# Substitutions in a minibinder against a putative mycobacterial DNA binding protein

Target, a putative DNA binding protein from Mycobacteriaceae: MAGKKIELGASGKVVAANVKRLRNNREYKWLSQQLQALGRDITPLAVRRIEESDRRVDVDDLIALAVALEVSPATLLTPHTGSDPEERVELNGVEMPVAYLWGWLRGDNELPRPDENGIPAFSAVFLSRALPPWRFAELEKEWARNQAHFNAAVARKHGNNGDDQ

Starting binder: LAETISPDDEEILFLAVDSPFDPLPGQLPVIREVLASITERVLERALERFRNHPEMKGEARERFPEKAEALRRLYREVQRARQ

A model of the two together, with the target as the first chain:
Amino acid sequence: MAGKKIELGASGKVVAANVKRLRNNREYKWLSQQLQALGRDITPLAVRRIEESDRRVDVDDLIALAVALEVSPATLLTPHTGSDPEERVELNGVEMPVAYLWGWLRGDNELPRPDENGIPAFSAVFLSRALPPWRFAELEKEWARNQAHFNAAVARKHGNNGDDQ
Amino acid sequence: LAETISPDDEEILFLAVDSPFDPLPGQLPVIREVLASITERVLERALERFRNHPEMKGEARERFPEKAEALRRLYREVQRARQ
């Protein structure tokens, strides 16, 4: 298939850029050897092609790259930005803070709905499906404590404004 | 509009942004009431305190940017409705 051009989508380009950054000027051969030790037959040339967005990264290669580069798959899938968690990035035409994209990749929030002016939603329905059961149970405990404090603050507010009413 | 925010009102807003879930529909009236009582400057100062709040930890801190923007949008909606 020599000469056939591969056109990566935005996520593939993000992974390519992150692999290059995380390889941190070590040799292509070095990363190739790490990947081969993990059972992925990826040559030094293939590593270069991945970084140049000339080769697709399948799911098994994504996992092997994350292991070899000592990061999570979510790190590879998240555009690398500066230190500002509010820096805007784009996924499928929707802009959001990079911290929110990171949360979505971890199952911590929904993607913004395009027709909701980009406002994210943290629905219990989504989170119950997106998170492992033990993680969702932790959120439910956090929410219950939050709700108790919220209701107490509301009661104090309304008591101060009309105790005998 | 007030140039300050009461501790209970500030706590209501903080707990809205700190929550792992969206506010319940029955909670929106009191949140709107608080937002209607303050200026944009007071809101932004409160949000800056929340950003640095010692009780806002880990994943709550990661949620904060979008929670804050949602609260700002609600504030603008509340103020527009008053005009």

The site follows a target helix bearing Trp143, Phe150 and Lys157, and extends to a loop around Phe122 and a patch near Glu86 and Tyr100. The binder meets it mainly with helices 1 and 2, the loop between them, and helix 4. The binder has 83 residues, so all higher numbers belong to the target. All structures and outcomes here are computed predictions, and none is an experimental measurement.

## Step 1: Glu55Arg

Glu55Arg reverses a charge in a binder loop and leaves the modelled interaction about as strong as in the starting design. Neither side chain holds a lasting contact with the target, which probably explains the tolerance, although a few contacts appear elsewhere. The starting design remains the reference, meaning the best design so far, on which each new step is built.

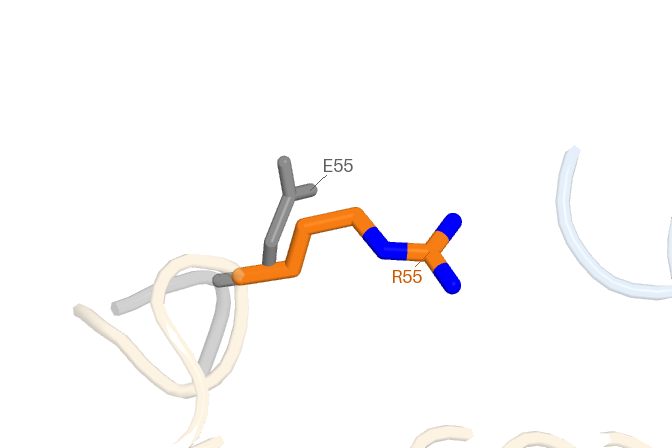
Glu55Arg, with the old side chain gray and the new one orange; target residues, blue in close-ups, are too distant to appear here. The close-ups each come from a single predicted structure, whose polar contacts are dashed; some don't hold up in repeat predictions, and the text doesn't count them.

## Step 2: Asp9Pro

With Asp9Pro in helix 1, the modelled interaction is essentially unchanged. The salt bridge to target Lys157 gives way to proline packing against the same lysine. Binder Asp8 also comes to rest against Lys157 while Glu33 stops doing so, and these exchanges may cancel out. Asp9 stays.

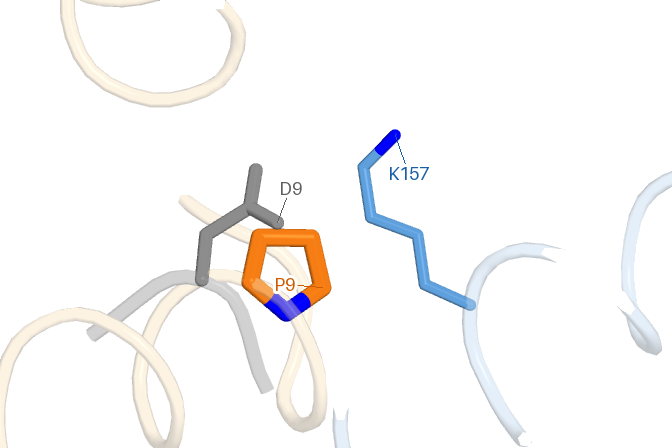
Asp9Pro beside target Lys157.

## Step 3: Asp22Phe

Asp22Phe, in the loop after helix 1, makes no appreciable difference to the modelled interaction and is not kept. One hydrogen bond to the backbone of target Phe122 disappears, as does the contact of binder Ile31 with Phe150. Packing against Phe122 and the hydrogen bond between the two backbones both survive, suggesting that this attachment does not need a carboxylate.

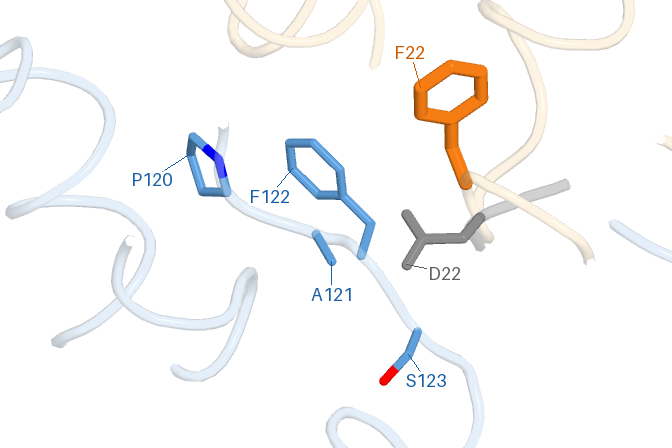
Asp22Phe with target Pro120, Ala121, Phe122 and Ser123.

## Step 4: Ile12Ala and Glu33Arg

Combining Ile12Ala in helix 1 with Glu33Arg in helix 2 makes the modelled interaction far weaker, and the binder can no longer be placed reliably. In the reference, Ile12 lies among target Phe150, Ala153, Val154 and Lys157, and Glu33 forms a salt bridge with Lys157. Alanine removes hydrophobic bulk, while arginine would face a like charge. Either could be responsible, and both are discarded.

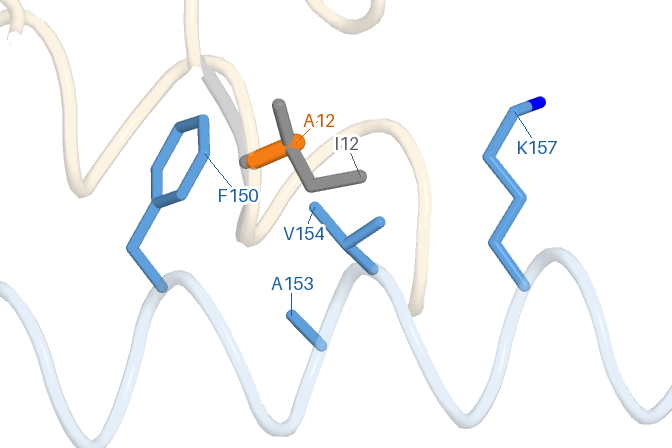
Ile12Ala laid onto the reference pose, with target Phe150, Ala153, Val154 and Lys157.

## Step 5: Arg51Lys

The modelled interaction holds steady after Arg51Lys in helix 3. Arginine forms a salt bridge with target Glu86, whereas the shorter lysine finds no regular partner. That bridge therefore seems to contribute little, and the reference is unchanged.

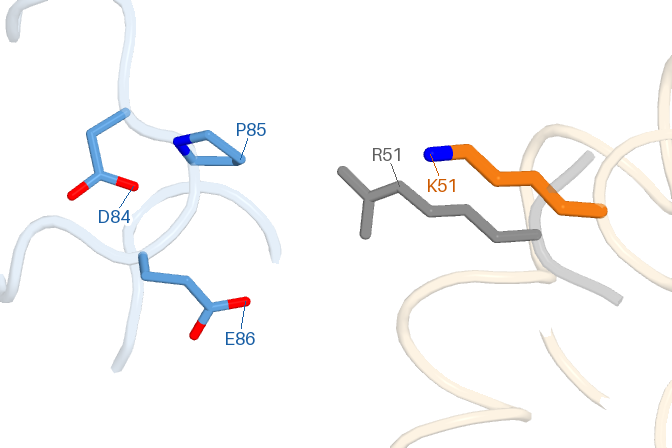
Arg51Lys near target Asp84, Pro85 and Glu86.

## Step 6: Asp22Val and Gln27Leu

Asp22Val in the loop and Gln27Leu in helix 2 together give a much weaker modelled interaction, with no dependable pose. Gln27 normally hydrogen bonds to target Gln147 and lies against Phe150, and leucine cannot supply that bond. Valine, branched next to the backbone, might also disturb the loop's pairing with target Phe122. The two effects cannot be separated here, and neither substitution is kept.

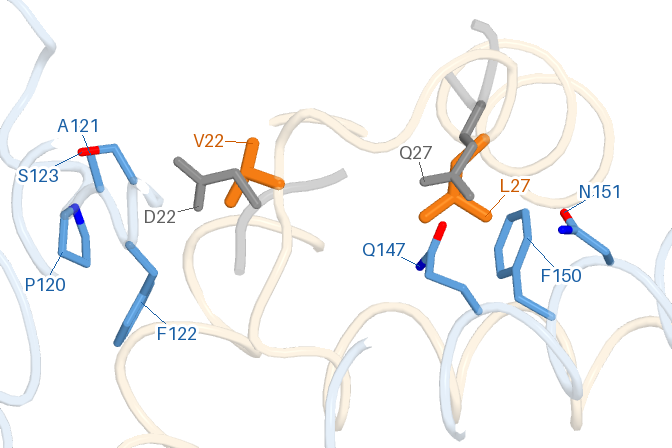
Asp22Val and Gln27Leu laid onto the reference pose, near target Phe122, Gln147 and Phe150.

## Step 7: Glu62Asp

Shortening an acidic side chain in helix 4 with Glu62Asp leaves the modelled interaction much as it was. Aspartate preserves the salt bridge to target Arg106, so either length apparently serves. The reference retains glutamate.

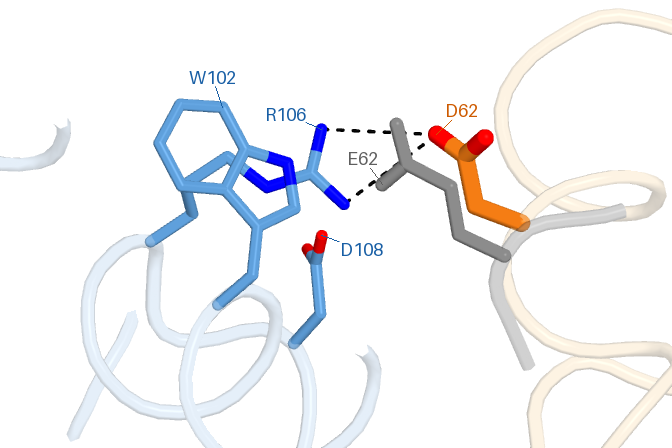
Glu62Asp with target Trp102, Arg106 and Asp108.

## Step 8: Gln27Ile

Gln27Ile alone makes the modelled interaction far weaker and is rejected. The resulting placement is too uncertain for its contacts to be read. Isoleucine cannot hydrogen bond to target Gln147, and its branched shape may fit poorly where the flexible glutamine lies along Phe150. This step shows that the position is sensitive, without distinguishing shape from polarity.

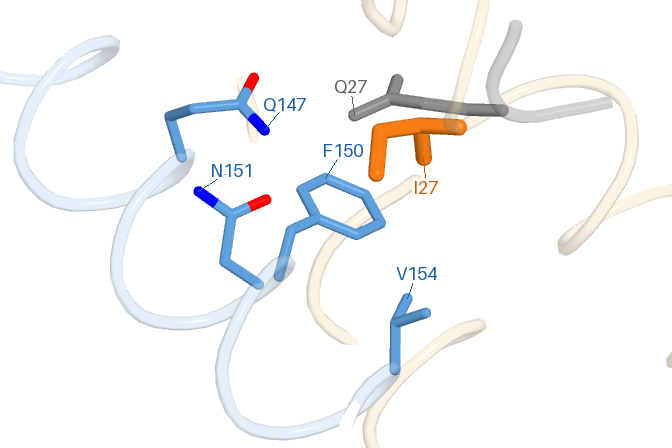
Gln27Ile with target Gln147, Phe150, Asn151 and Val154.

## Step 9: Glu33Gln

Glu33Gln removes a charge from helix 2 with little effect on the modelled interaction. The salt bridge and packing with target Lys157 are lost, leaving glutamine only grazing Lys157 and Asn161, while binder Asp18 gains a hydrogen bond to Asn146. The bridge appears dispensable, perhaps because binder Asp9 also pairs with Lys157. Glu33 stays.

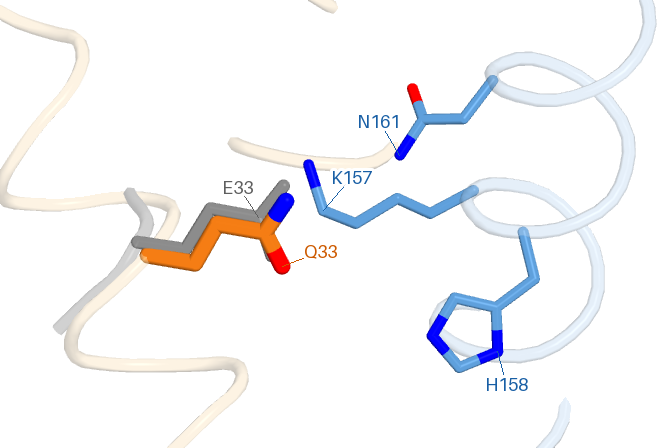
Glu33Gln near target Lys157, His158 and Asn161.

## Step 10: Ile31Pro

The modelled interaction gets much weaker with Ile31Pro, and no reliable complex emerges. Ile31 rests against target Phe150 from helix 2. Proline lacks the backbone amide hydrogen that a helix uses, so it plausibly distorts the segment that also presents Gln27 and Val30 to that ring. The substitution is dropped.

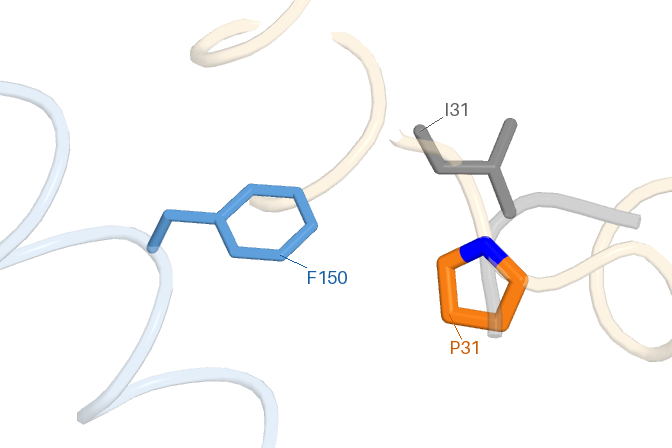
Ile31Pro laid onto the reference pose beside target Phe150.

## Step 11: Asp22Met and Ile31Trp

Pairing Asp22Met with Ile31Trp weakens the modelled interaction, so the reference stands. The binder shifts: Met22 lies against target Ile119 instead of bonding to Phe122, and Trp31 only brushes Phe150. Binder Pro20 loses Trp143, and Phe21 loses Ala124 and Phe136, which new helix 4 contacts with target Glu86 and Ala99 do not offset. Tryptophan may be too bulky here, but either substitution could drive the movement.

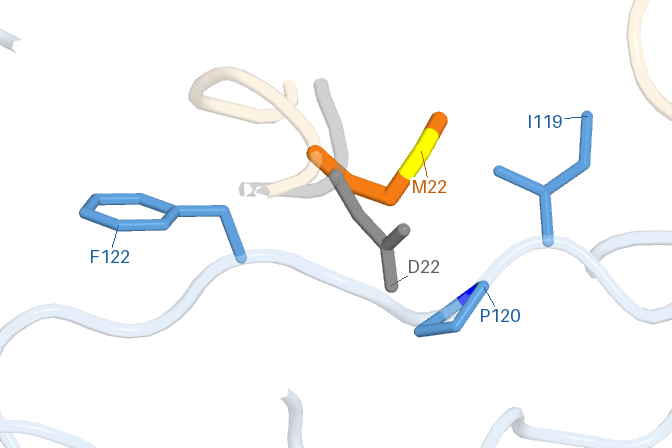
Asp22Met, with the old binder laid onto the new pose, near target Ile119, Pro120 and Phe122.

## Step 12: Glu62Arg and Pro65Arg

With Glu62Arg and Pro65Arg in helix 4, the modelled interaction gets stronger, and this variant becomes the reference. Pro65 simply rests against target Glu86, whereas Arg65 forms a salt bridge with it and lies against Pro85. Arg62 gives up the bridge to target Arg106 and scarcely reaches that residue, while binder Asp18 gains a hydrogen bond to Asn146. The new charge pair is a plausible source of the gain, although neither substitution is tested alone.

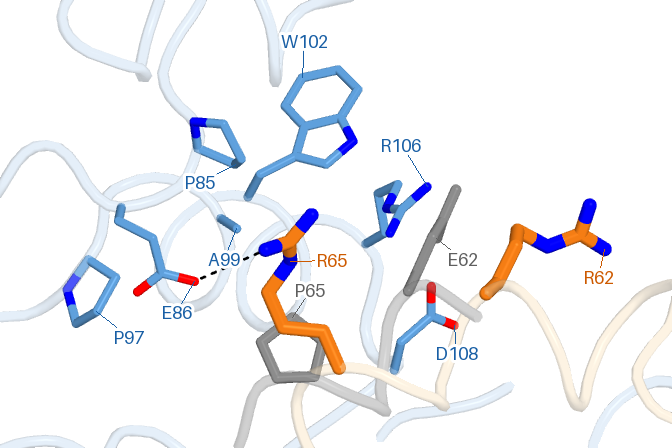
Glu62Arg and Pro65Arg with target residues including Pro85, Glu86, Arg106 and Asp108.

## Step 13: Leu15His

Leu15His in helix 1 yields a modelled interaction comparable to that of the new reference and is not adopted. Histidine keeps the backbone hydrogen bond to target Asn146 and the packing against His149 and Phe150, so its ring seems an adequate replacement. Elsewhere, binder Arg62 gains a bridge to Asp108, while Asp18 loses its bond to Asn146.

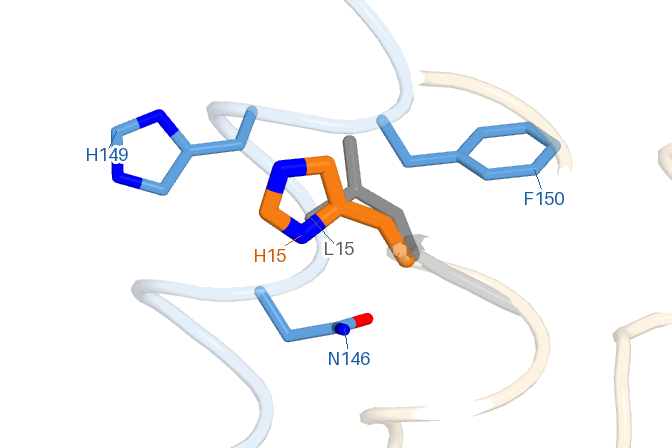
Leu15His with target Asn146, His149 and Phe150.

## Step 14: Glu59Asp

Glu59Asp in helix 4 strengthens the modelled interaction and is carried forward. The salt bridge to target Arg135 persists, and binder Arg62 gains one to Asp108, although Asp59 now sits near the like charge of Glu142. The shorter side chain may suit this cluster of charges better. However, the same Arg62 bridge appears without benefit in step 13, so the contacts do not fully explain the gain.

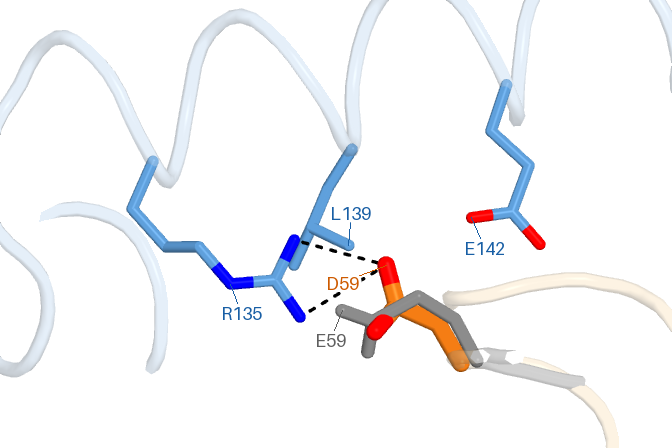
Glu59Asp with target Arg135, Leu139 and Glu142.

## Step 15: Glu69Ala

After Glu69Ala, further along helix 4, the modelled interaction is neither clearly stronger nor weaker. Alanine touches target Ile119 as glutamate does, suggesting that this nonpolar contact needs neither length nor charge. The reference keeps Glu69.

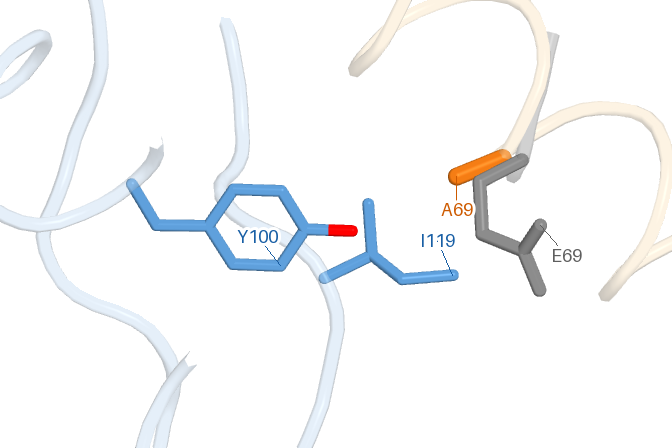
Glu69Ala near target Tyr100 and Ile119.

## Step 16: Glu66Ala

Glu66Ala, also in helix 4, makes the modelled interaction stronger and enters the reference. Both side chains nestle against target Tyr100, Pro120 and Phe122, and binder Arg65 now reaches Tyr100 too. Alanine probably avoids the cost of holding a carboxylate among largely nonpolar rings, and it also favors a helical backbone.

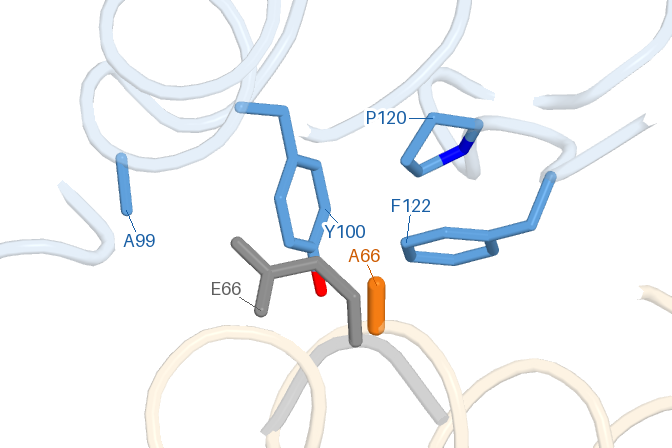
Glu66Ala with target Ala99, Tyr100, Pro120 and Phe122.

## Step 17: Gln27Asp and Glu69Tyr

Gln27Asp together with Glu69Tyr gives a weaker modelled interaction, and both are set aside. Asp27 still bonds to target Gln147 and touches Phe150, while Tyr69 still meets Ile119. Binder Arg65 loses its packing against Tyr100, but the contacts otherwise offer little explanation and do not single out either substitution.

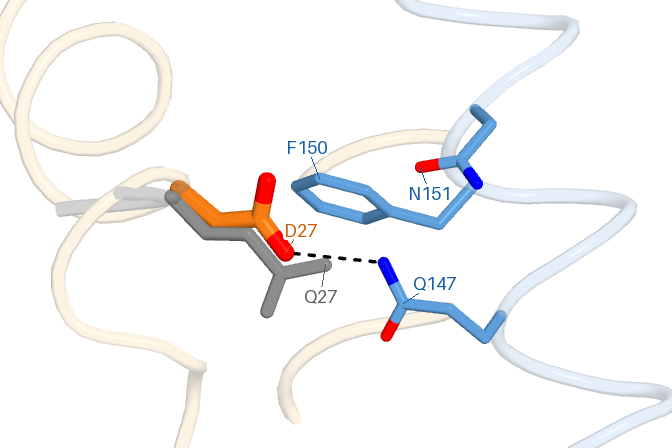
Gln27Asp with target Gln147, Phe150 and Asn151.

## Step 18: Gln27Met

Gln27Met leaves the modelled interaction about level with the reference, which keeps glutamine. Methionine lies against target Gln147 and Phe150 without the hydrogen bond, so that bond appears optional. Shape is a likelier requirement: glutamine and methionine are long and flexible, whereas isoleucine, leucine and aspartate branch nearer the backbone. Of those three, only isoleucine is tested alone.

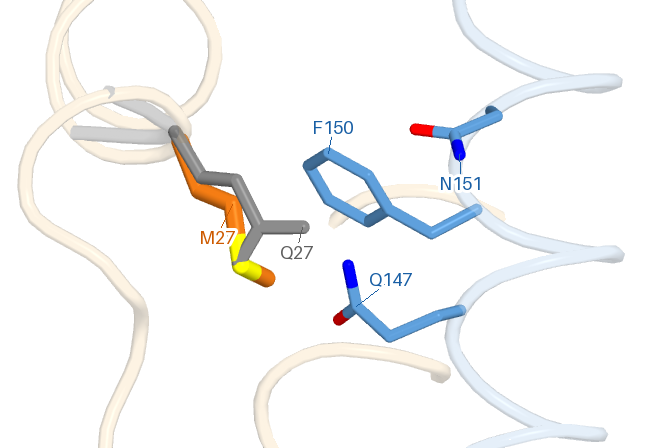
Gln27Met with target Gln147, Phe150 and Asn151.

## The design with Glu59Asp, Glu62Arg, Pro65Arg and Glu66Ala

The best design is the reference from step 16, whose modelled interaction is far stronger than that of the starting binder. All of its substitutions lie in helix 4.

Final binder: LAETISPDDEEILFLAVDSPFDPLPGQLPVIREVLASITERVLERALERFRNHPEMKGDARRRFRAKAEALRRLYREVQRARQ

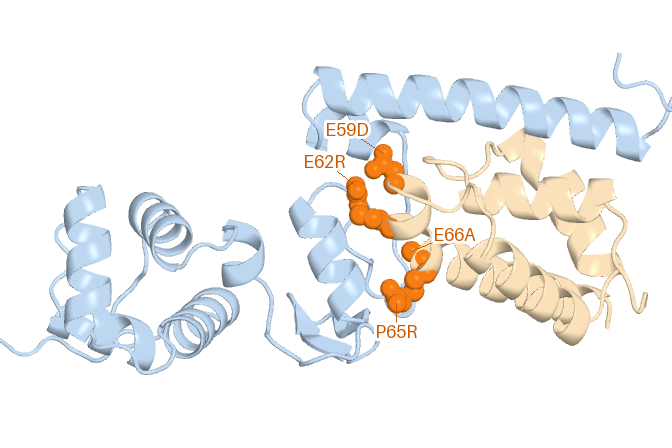
The final complex, with the target pale blue, the binder pale orange and the side chains that differ from the start as orange spheres.

## What the target wants from a binder

The predictions favor a hydrophobic core in which binder Ile12, Leu15, Val30 and Ile31 surround target Phe150, and Pro20, Phe21 and Leu24 cover Trp143. Position 15 also accepts histidine. Position 27 does best with a long, flexible side chain, either glutamine or methionine. Position 22 takes aspartate or phenylalanine, both of which preserve the backbone pairing with target Phe122.

Along helix 4, the predictions favor aspartate at 59 facing target Arg135, a small nonpolar residue at 66 against Tyr100, Pro120 and Phe122, and arginines at 62 and 65, introduced together, facing Asp108 and Glu86. The salt bridges from binder positions 9, 33 and 51 can each be lost at little predicted cost.

The clearest things to avoid are isoleucine at 27 and proline at 31. The predictions also disfavor Ile12Ala with Glu33Arg, Asp22Val with Gln27Leu, Asp22Met with Ile31Trp, and Gln27Asp with Glu69Tyr. Every variant with a weaker modelled interaction alters a residue touching target Phe150, which suggests preserving the fit around that ring above all.